# Designing a nanobody against a Frigidibacter general stress protein

Acidic side chains on a protein surface are well solvated, and a binder that covers them has to compensate for the water it displaces. The site considered here, on the general stress protein FMN-binding split barrel domain-containing protein from Frigidibacter, posed this problem on a mixed surface, where carboxylates lay among prolines, glutamines, an arginine and a tryptophan.

The target, possibly one domain of the full protein, had this sequence: MSLRQNLRDDPKATLFAAMGDTRSGMLGIEGSGQHLQPMTHYPDIEKGEIWFLSSRQTDLVRAIGQGARAHFVFINQDHDLHACMAGAIIQIYDDAKIDEIWSPVAAAWFPEGRQDPDLIALRLTLQEASIWASTESSVRFGIEILRSNISEDHQPDVGDHIIFEFNS

The starting binder was a nanobody of 118 residues: QVQLQESGGGLVQAGGSLRLSCAASGTLSIIGRIGWYRQAPGKERELVAGIYDDGSTYYADSVKSRFTISRDNAKNTVYLQMNSLKPEDTAVYYCAARTRLIIPTYYWGQGTQVTVSS

Predicted complex (target, then binder):
Amino acid sequence: MSLRQNLRDDPKATLFAAMGDTRSGMLGIEGSGQHLQPMTHYPDIEKGEIWFLSSRQTDLVRAIGQGARAHFVFINQDHDLHACMAGAIIQIYDDAKIDEIWSPVAAAWFPEGRQDPDLIALRLTLQEASIWASTESSVRFGIEILRSNISEDHQPDVGDHIIFEFNS
Amino acid sequence: QVQLQESGGGLVQAGGSLRLSCAASGTLSIIGRIGWYRQAPGKERELVAGIYDDGSTYYADSVKSRFTISRDNAKNTVYLQMNSLKPEDTAVYYCAARTRLIIPTYYWGQGTQVTVSS
Repeated sequence: MSLRQNLRDDPKATLFAAMGDTRSGMLGIEGSGQHLQPMTHYPDIEKGEIWFLSSRQTDLVRAIGQGARAHFVFINQDHDLHACMAGAIIQIYDDAKIDEIWSPVAAAWFPEGRQDPDLIALRLTLQEASIWASTESSVRFGIEILRSNISEDHQPDVGDHIIFEFNS
Repeated sequence: QVQLQESGGGLVQAGGSLRLSCAASGTLSIIGRIGWYRQAPGKERELVAGIYDDGSTYYADSVKSRFTISRDNAKNTVYLQMNSLKPEDTAVYYCAARTRLIIPTYYWGQGTQVTVSS
């Protein structure tokens, strides 16, 4: 099935599958005045959450404080899926979760290792997502542009935009 | 852009005291923590005490209640008062400054030897 059909059938599963394949996105804390920052994400589809590892003494985590609204921007490897997710973010020390997502890749970002006293998990509980999926085929894209130029009534079929709300 | 100069190391008898100093200069406004680390022969470097830009402190369990970290903002100097020293405290002690960035930059001093004889 195509990306666009999968998105129509099950937006949550399609988004989380894409986030499993590519491990980079941009996280921003609403109202902080800070630029969005690159973060490695650890999605949990069953709970509708995205987890991150960070350090308590960073400007990012200080802006979270006891809790904030955040946005997470994701673009998949093929650049045919773009998403902006929004929800509530907290910082939490959760040994079991940190151990679950700790890996040699994660260790590269923490020079003091697993025992860093400032190591903290971030939990983004998703509330909504805005998702764009474009056509997967350059041939199909070219055909749709041609049909649009020939027919006054034809609009190019180059992608879909879906707003999806997570359970509250 | 941050330079650190340690002093105050030396040889001391068990039960004794030493005070280490870390003089900091350069672009200090971006620093979130200045910490004291130690490395004994054959062991990994460990953070033993830290002082944060908000004045809060951290101590490793092995030195809690015996070591005190403090800061003199007028002199841009961080101190480590080490009391009730034990032979297992023998190590090279390093001062390090860590930025507040999500990928932090570390600035290290040269290290100062502390030797505790029994």

Residues were numbered sequentially along each chain, without an antibody numbering scheme. Each candidate was made by mutating the running best, initially the starting design. All structures and changes in binding were computational predictions, and none was observed experimentally.

## 1. G32S and R33D

The first candidate altered neighbouring residues in the binder's CDR1. G32 had only grazed target Q57 and R62, whereas R33 formed salt bridges with target E112 and D118.

The result was a large predicted loss, and the starting design was retained. No reliable binding pose emerged. An aspartate facing the target's carboxylates would probably be repelled, although the serine may also have contributed.

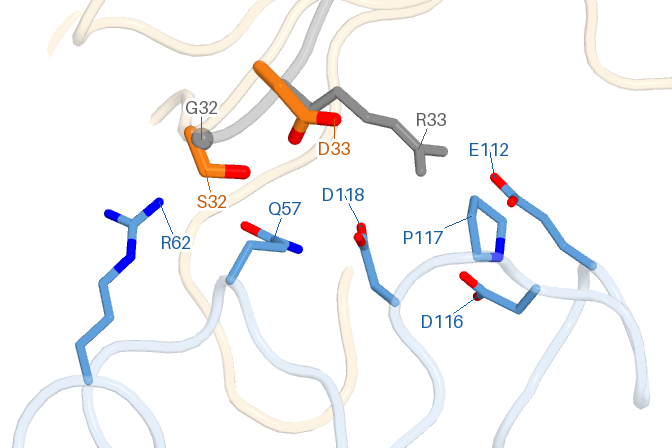
R33D and G32S laid onto the earlier design's pose, with old side chains in gray, new ones in orange, and target Q57, R62, E112, D116, P117 and D118 in blue. The close-ups each come from a single predicted structure, whose polar contacts are dashed; the text goes by what most predictions agree on, which may be fewer bonds.

## 2. R98K

In the binder's CDR3, R98 formed salt bridges with target E112, D116 and D118. It was exchanged for lysine.

This candidate was predicted to bind better and became the running best. K98 paired with target D116 and D118 and lay against Q57, though the bridge to E112 was absent. Binder R33 also settled against target D118, and binder R100 was no longer close to the like charge of target R62. The smaller cationic group may have fitted more easily among the acids.

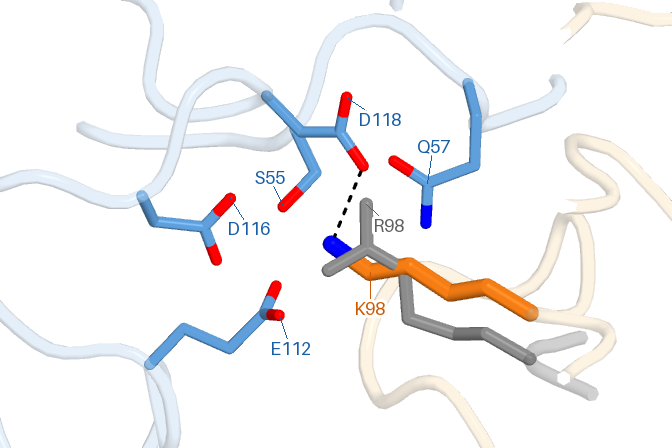
R98K with target S55, Q57, E112, D116 and D118.

## 3. R100G

Glycine replaced binder R100, a CDR3 residue that engaged target D59 through packing, a salt bridge and a hydrogen bond between backbones.

The mutation was expected to hurt severely and was discarded. The complex could not be modelled with confidence. Glycine can still form backbone hydrogen bonds, so the likely costs were the missing side chain and a more flexible loop.

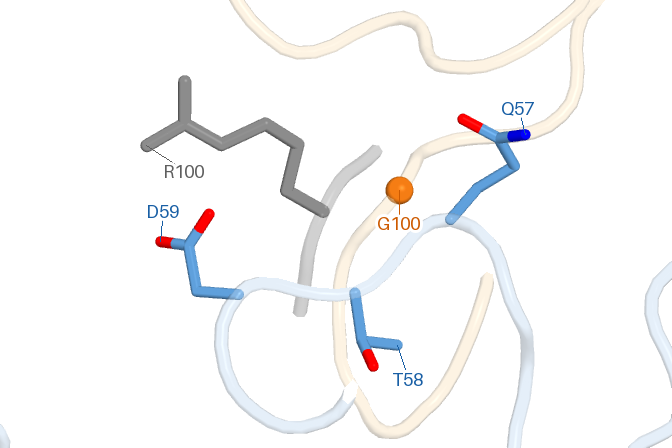
R100G with target Q57, T58 and D59.

## 4. Y58H

Binder Y58, in CDR2, rested against target P117 and was changed to histidine.

A predicted gain followed, and H58 was carried forward. Histidine kept the contact with the proline, as suits a flat ring. Elsewhere, binder R33 lost its packing on target D118 and binder R100 again approached target R62. These contacts did not explain the improvement.

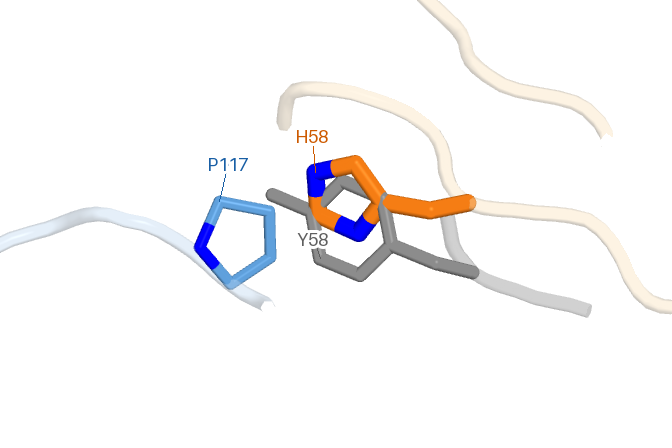
Y58H beside target P117.

## 5. L28I and L101Y

Both mutations lay at the margin of the interface. Binder L28, in CDR1, had no persistent target contact, and L101, in CDR3, only brushed target T58.

Together they were expected to help, and both entered the running best. I28 still made no lasting contact, and Y101 only skimmed target Q57 and T58, but binder I102 regained packing against target T58 that the starting design had shown. An adjustment of CDR3 was a possible cause, though neither mutation could be credited alone.

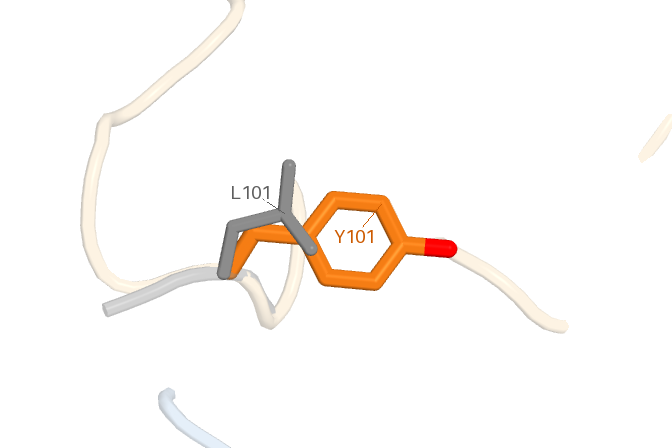
L101Y, with no target residue near enough to be drawn.

## 6. Y52N

Asparagine replaced Y52 in the binder's CDR2. The tyrosine had packed against target R56, Q57 and D118 and formed a hydrogen bond to D118.

The candidate was predicted to bind much worse and was set aside. It gave no dependable pose. Asparagine can form hydrogen bonds, but it was probably too short to reach the same partner or cover the same surface.

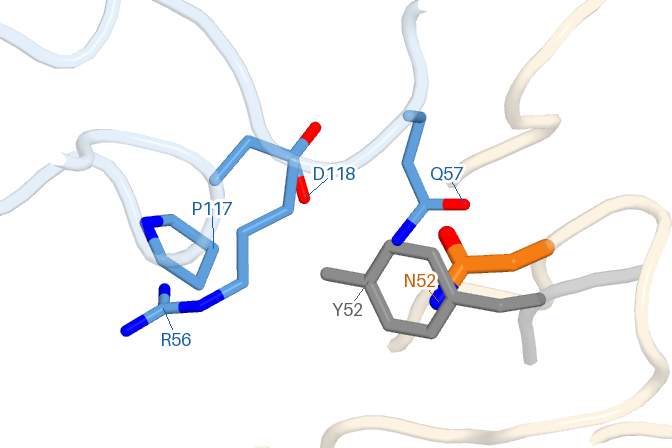
Y52N with target R56, Q57, P117 and D118.

## 7. D53P and R100G

Binder D53, in CDR2, formed a salt bridge with target R62. Its mutation to proline was combined with glycine at binder R100, which held target D59 but also lay near the positive charge of R62.

The pair produced a large predicted loss and was not kept. P53 packed against target R62 without pairing with its charge, G100 made only glancing contact with target Q57, T58 and D59, and binder I102 came away from target T58 and L60. This suggested a loosened CDR3. Since R100G alone had already been costly, the effect of the proline remained unknown.

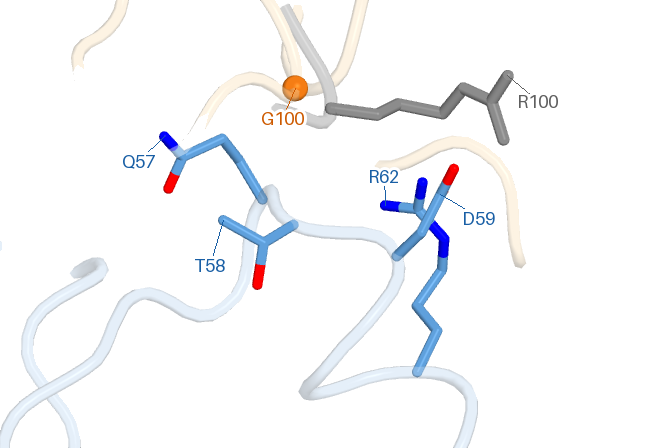
R100G with target Q57, T58, D59 and R62.

## 8. T99L and R100K

This candidate changed adjacent CDR3 residues. Binder T99 made a backbone hydrogen bond to target Q57, while R100 had backbone, packing and ionic contacts with target D59 and sat near target R62.

It was predicted to bind better, and both mutations were adopted. The backbone hydrogen bonds survived. K100 packed against target T58 and D59, with neither the salt bridge nor the close approach to R62, and binder P104 gained contact with target W109. Packing and backbone geometry may have mattered more here than the ion pair, although the mutations were not tested separately.

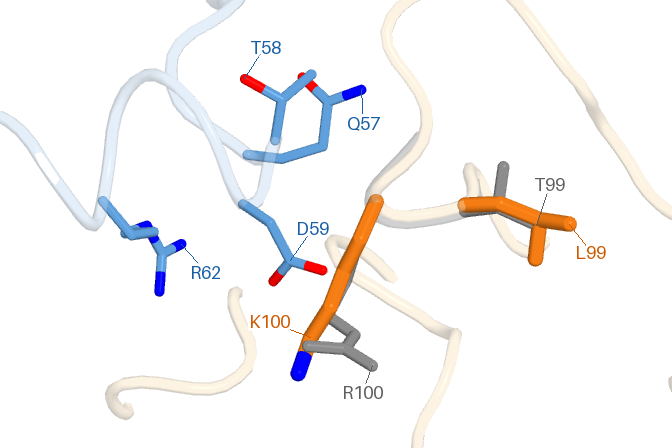
R100K and T99L with target Q57, T58, D59 and R62.

## 9. H58M and K100V

Methionine replaced binder H58, which lay on target P117. Valine replaced binder K100, which lay along target T58 and D59 and bonded to the backbone of D59.

These changes were expected to hurt greatly, so the running best stood. No convincing pose was found. A β-branched valine may have disturbed the backbone pairing, or methionine may have been a poor substitute for a ring against proline.

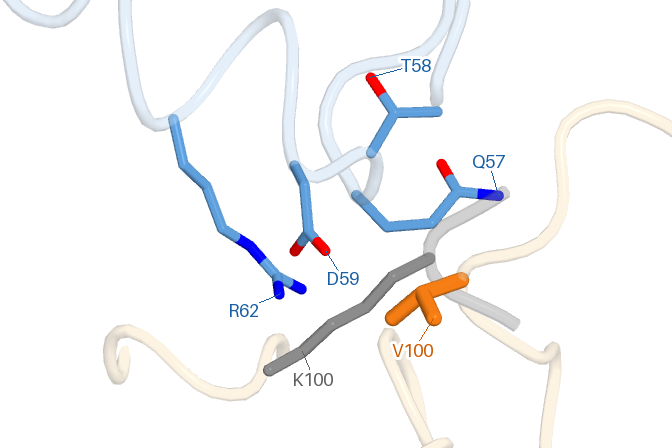
K100V with target Q57, T58, D59 and R62.

## 10. Y52F

This mutation removed the hydroxyl of binder Y52, a residue that contacted target Q57 and D118 and hydrogen-bonded to the latter.

The predicted loss was large, and tyrosine was retained. F52 packed against target R56, Q57, P117 and D118 but could not make the hydrogen bond. Binder K100 also lost its packing and backbone bond with target D59, and binder I102 left target T58. The hydroxyl therefore seemed to help position the binder well beyond CDR2.

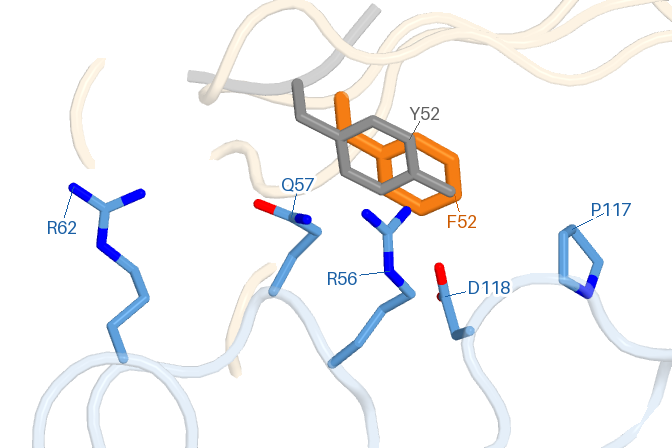
Y52F with target R56, Q57, R62, P117 and D118.

## 11. P104M

Binder P104, in CDR3, sat against target W109 and P111 and was mutated to methionine.

The candidate was predicted to bind far worse and was dropped. M104 kept the same partners, but binder I103 gained contacts with target S54, S55 and F110 while binder I102 lost target Q37 and P38. The salt bridge from binder R33 to target D116 also disappeared. Proline had probably held the loop in a shape whose loss the new contacts could not offset.

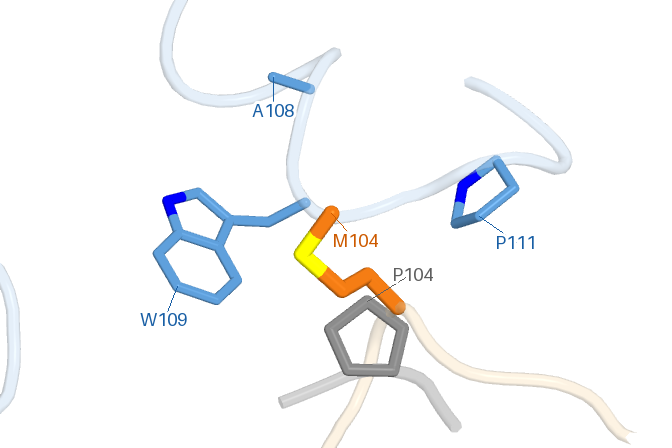
P104M with target A108, W109 and P111.

## 12. G32N and P104N

Asparagine was placed at both binder G32, which lightly touched target Q57 and R62, and binder P104, which rested on target W109 and P111.

A large predicted loss left the running best unchanged. The binder could not be placed with confidence. Glycine and proline both have unusual backbone preferences, so either replacement could have reshaped its loop.

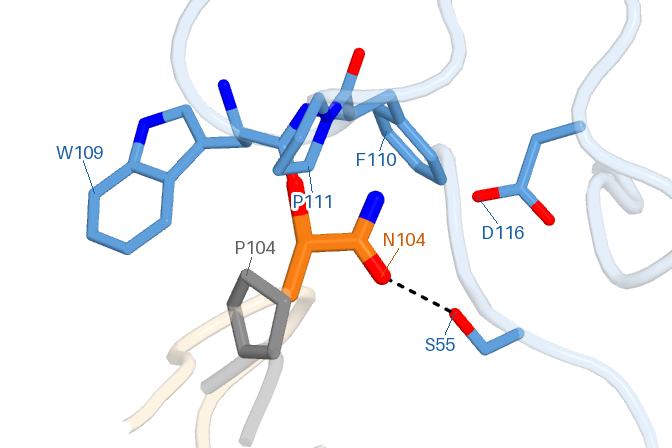
P104N with target S55, W109, F110, P111 and D116.

## 13. G32R and L99F

Arginine replaced binder G32, at the edge of target Q57 and R62, and phenylalanine replaced binder L99, whose backbone bonded to target Q57.

The combination was expected to hurt badly and was rejected. Its pose was uncertain. The new arginine may have been crowded, or repelled by target R62, but the bulk of the phenylalanine could not be excluded as a cause.

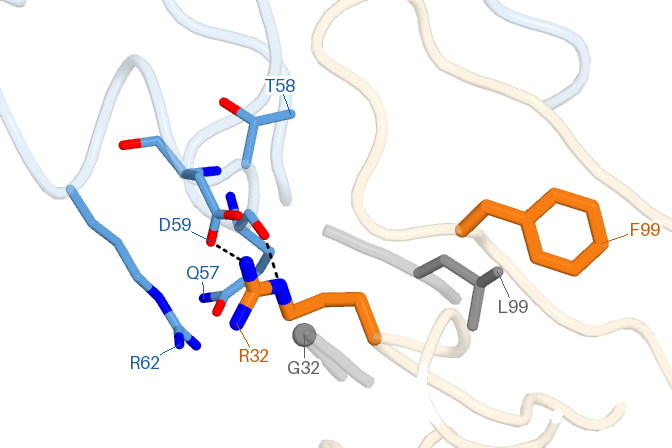
G32R and L99F with target Q57, T58, D59 and R62.

## 14. R33K

By this stage, binder R33 formed salt bridges with target E112, D116 and D118 and packed against D118. Lysine was substituted for it.

Predicted binding was essentially unchanged, and arginine stayed in the running best. K33 retained only the packing and salt bridge with target D118. A positive charge beside that residue apparently sufficed, perhaps because binder K98 also served the acidic cluster.

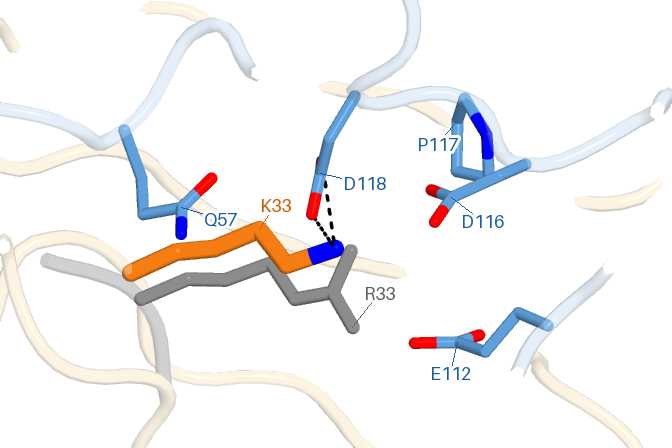
R33K with target Q57, E112, D116, P117 and D118.

## 15. R33H

The same binder arginine, with its bridges to target E112, D116 and D118, was next changed to histidine.

This candidate was predicted to bind much worse and was not adopted. No trustworthy pose was obtained. Histidine is shorter than arginine or lysine and mostly uncharged at neutral pH, so it probably left the carboxylates poorly compensated.

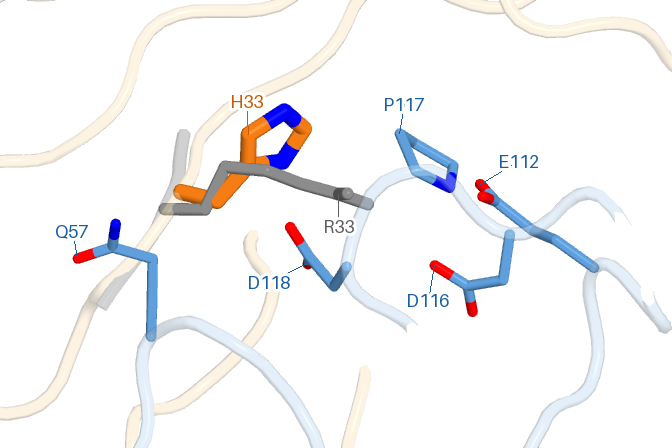
R33H with target Q57, E112, D116, P117 and D118.

## 16. K98R and L99N

Binder K98, which now bridged target E112, D116 and D118 and lay against Q57, was returned to arginine. Binder L99, the backbone partner of target Q57, became asparagine.

The outcome was a large predicted loss, and neither mutation was kept. The model gave no secure pose. The reversion plausibly undid the earlier benefit of lysine, while asparagine may have competed for the loop's backbone hydrogen bonds, but their shares could not be separated.

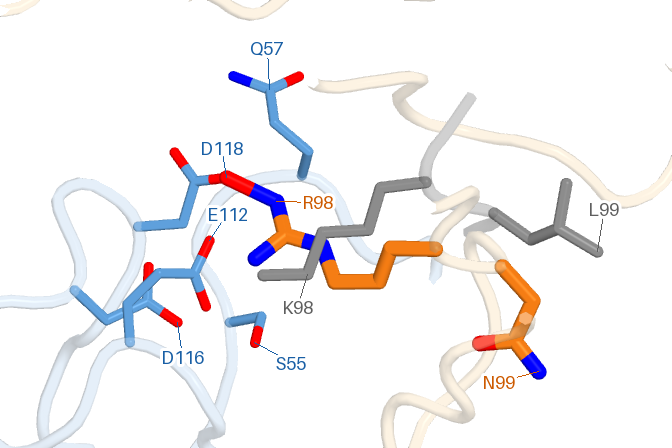
K98R and L99N with target S55, Q57, E112, D116 and D118.

## 17. L99V and I103R

Valine replaced binder L99, bonded through its backbone to target Q57, and arginine replaced binder I103, a CDR3 residue lying against target W109.

The candidate was predicted to bind worse, and the running best was retained. V99 preserved the hydrogen bond, but R103 scarcely reached target W109, and binder R33 lost its bridge to target D116. Weaker hydrophobic packing on the tryptophan was a likely cause, although valine may have contributed.

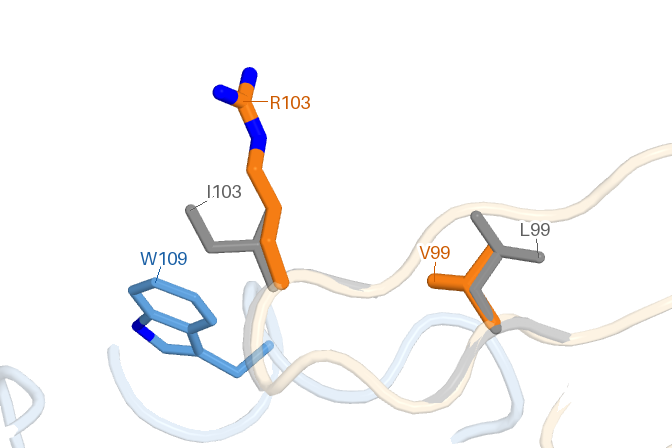
L99V and I103R with target W109.

## The final design and the demands of the site

The best design overall was candidate 8, which carried L28I, Y58H, R98K, T99L, R100K and L101Y. It was predicted to bind far better than the starting design, and its interface was modelled with confidence.

Its sequence was: QVQLQESGGGLVQAGGSLRLSCAASGTISIIGRIGWYRQAPGKERELVAGIYDDGSTHYADSVKSRFTISRDNAKNTVYLQMNSLKPEDTAVYYCAAKLKYIIPTYYWGQGTQVTVSS

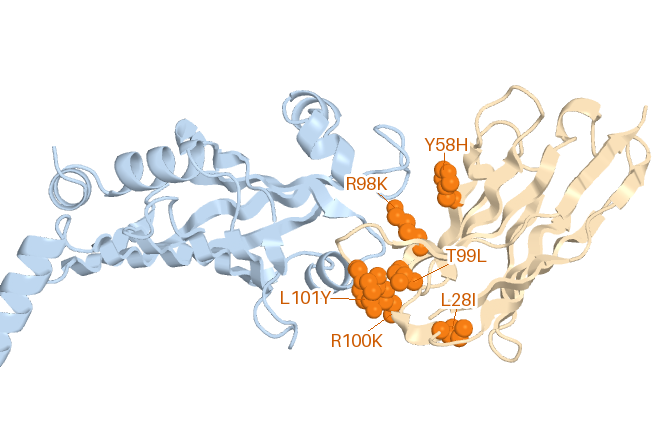
The whole final complex, with the target in pale blue, the binder in pale orange and the side chains that differ from the start as orange spheres.

The predictions favored long, positively charged side chains facing target E112, D116 and D118, with arginine or lysine at binder position 33 and lysine at 98. They also favored tyrosine at binder position 52, where a ring alone could not replace the hydrogen bond to target D118. Binder Y37 and Y106 hydrogen-bonded to target E112, and binder D53 paired with target R62, although none of these was tested alone.

In CDR3, the preferred arrangement kept backbone bonds from binder positions 99 and 100 to target Q57 and D59, with leucine and lysine the best pairing tried. Nonpolar contacts completed the interface. Binder I102 lay on target Q37, P38, T58 and L60, binder I103 and P104 met target W109, and binder L47 and H58 covered target P117.

The predictions argued against histidine at binder position 33, asparagine or phenylalanine at 52, glycine at 100 and methionine at 104. Evidence against an acid at 33, a charge at 103 or any side chain at 32 came only from paired mutations and was less certain. Overall, they favored modest changes that preserved the cations at the acidic cluster, the tyrosine hydroxyl and the shape of CDR3.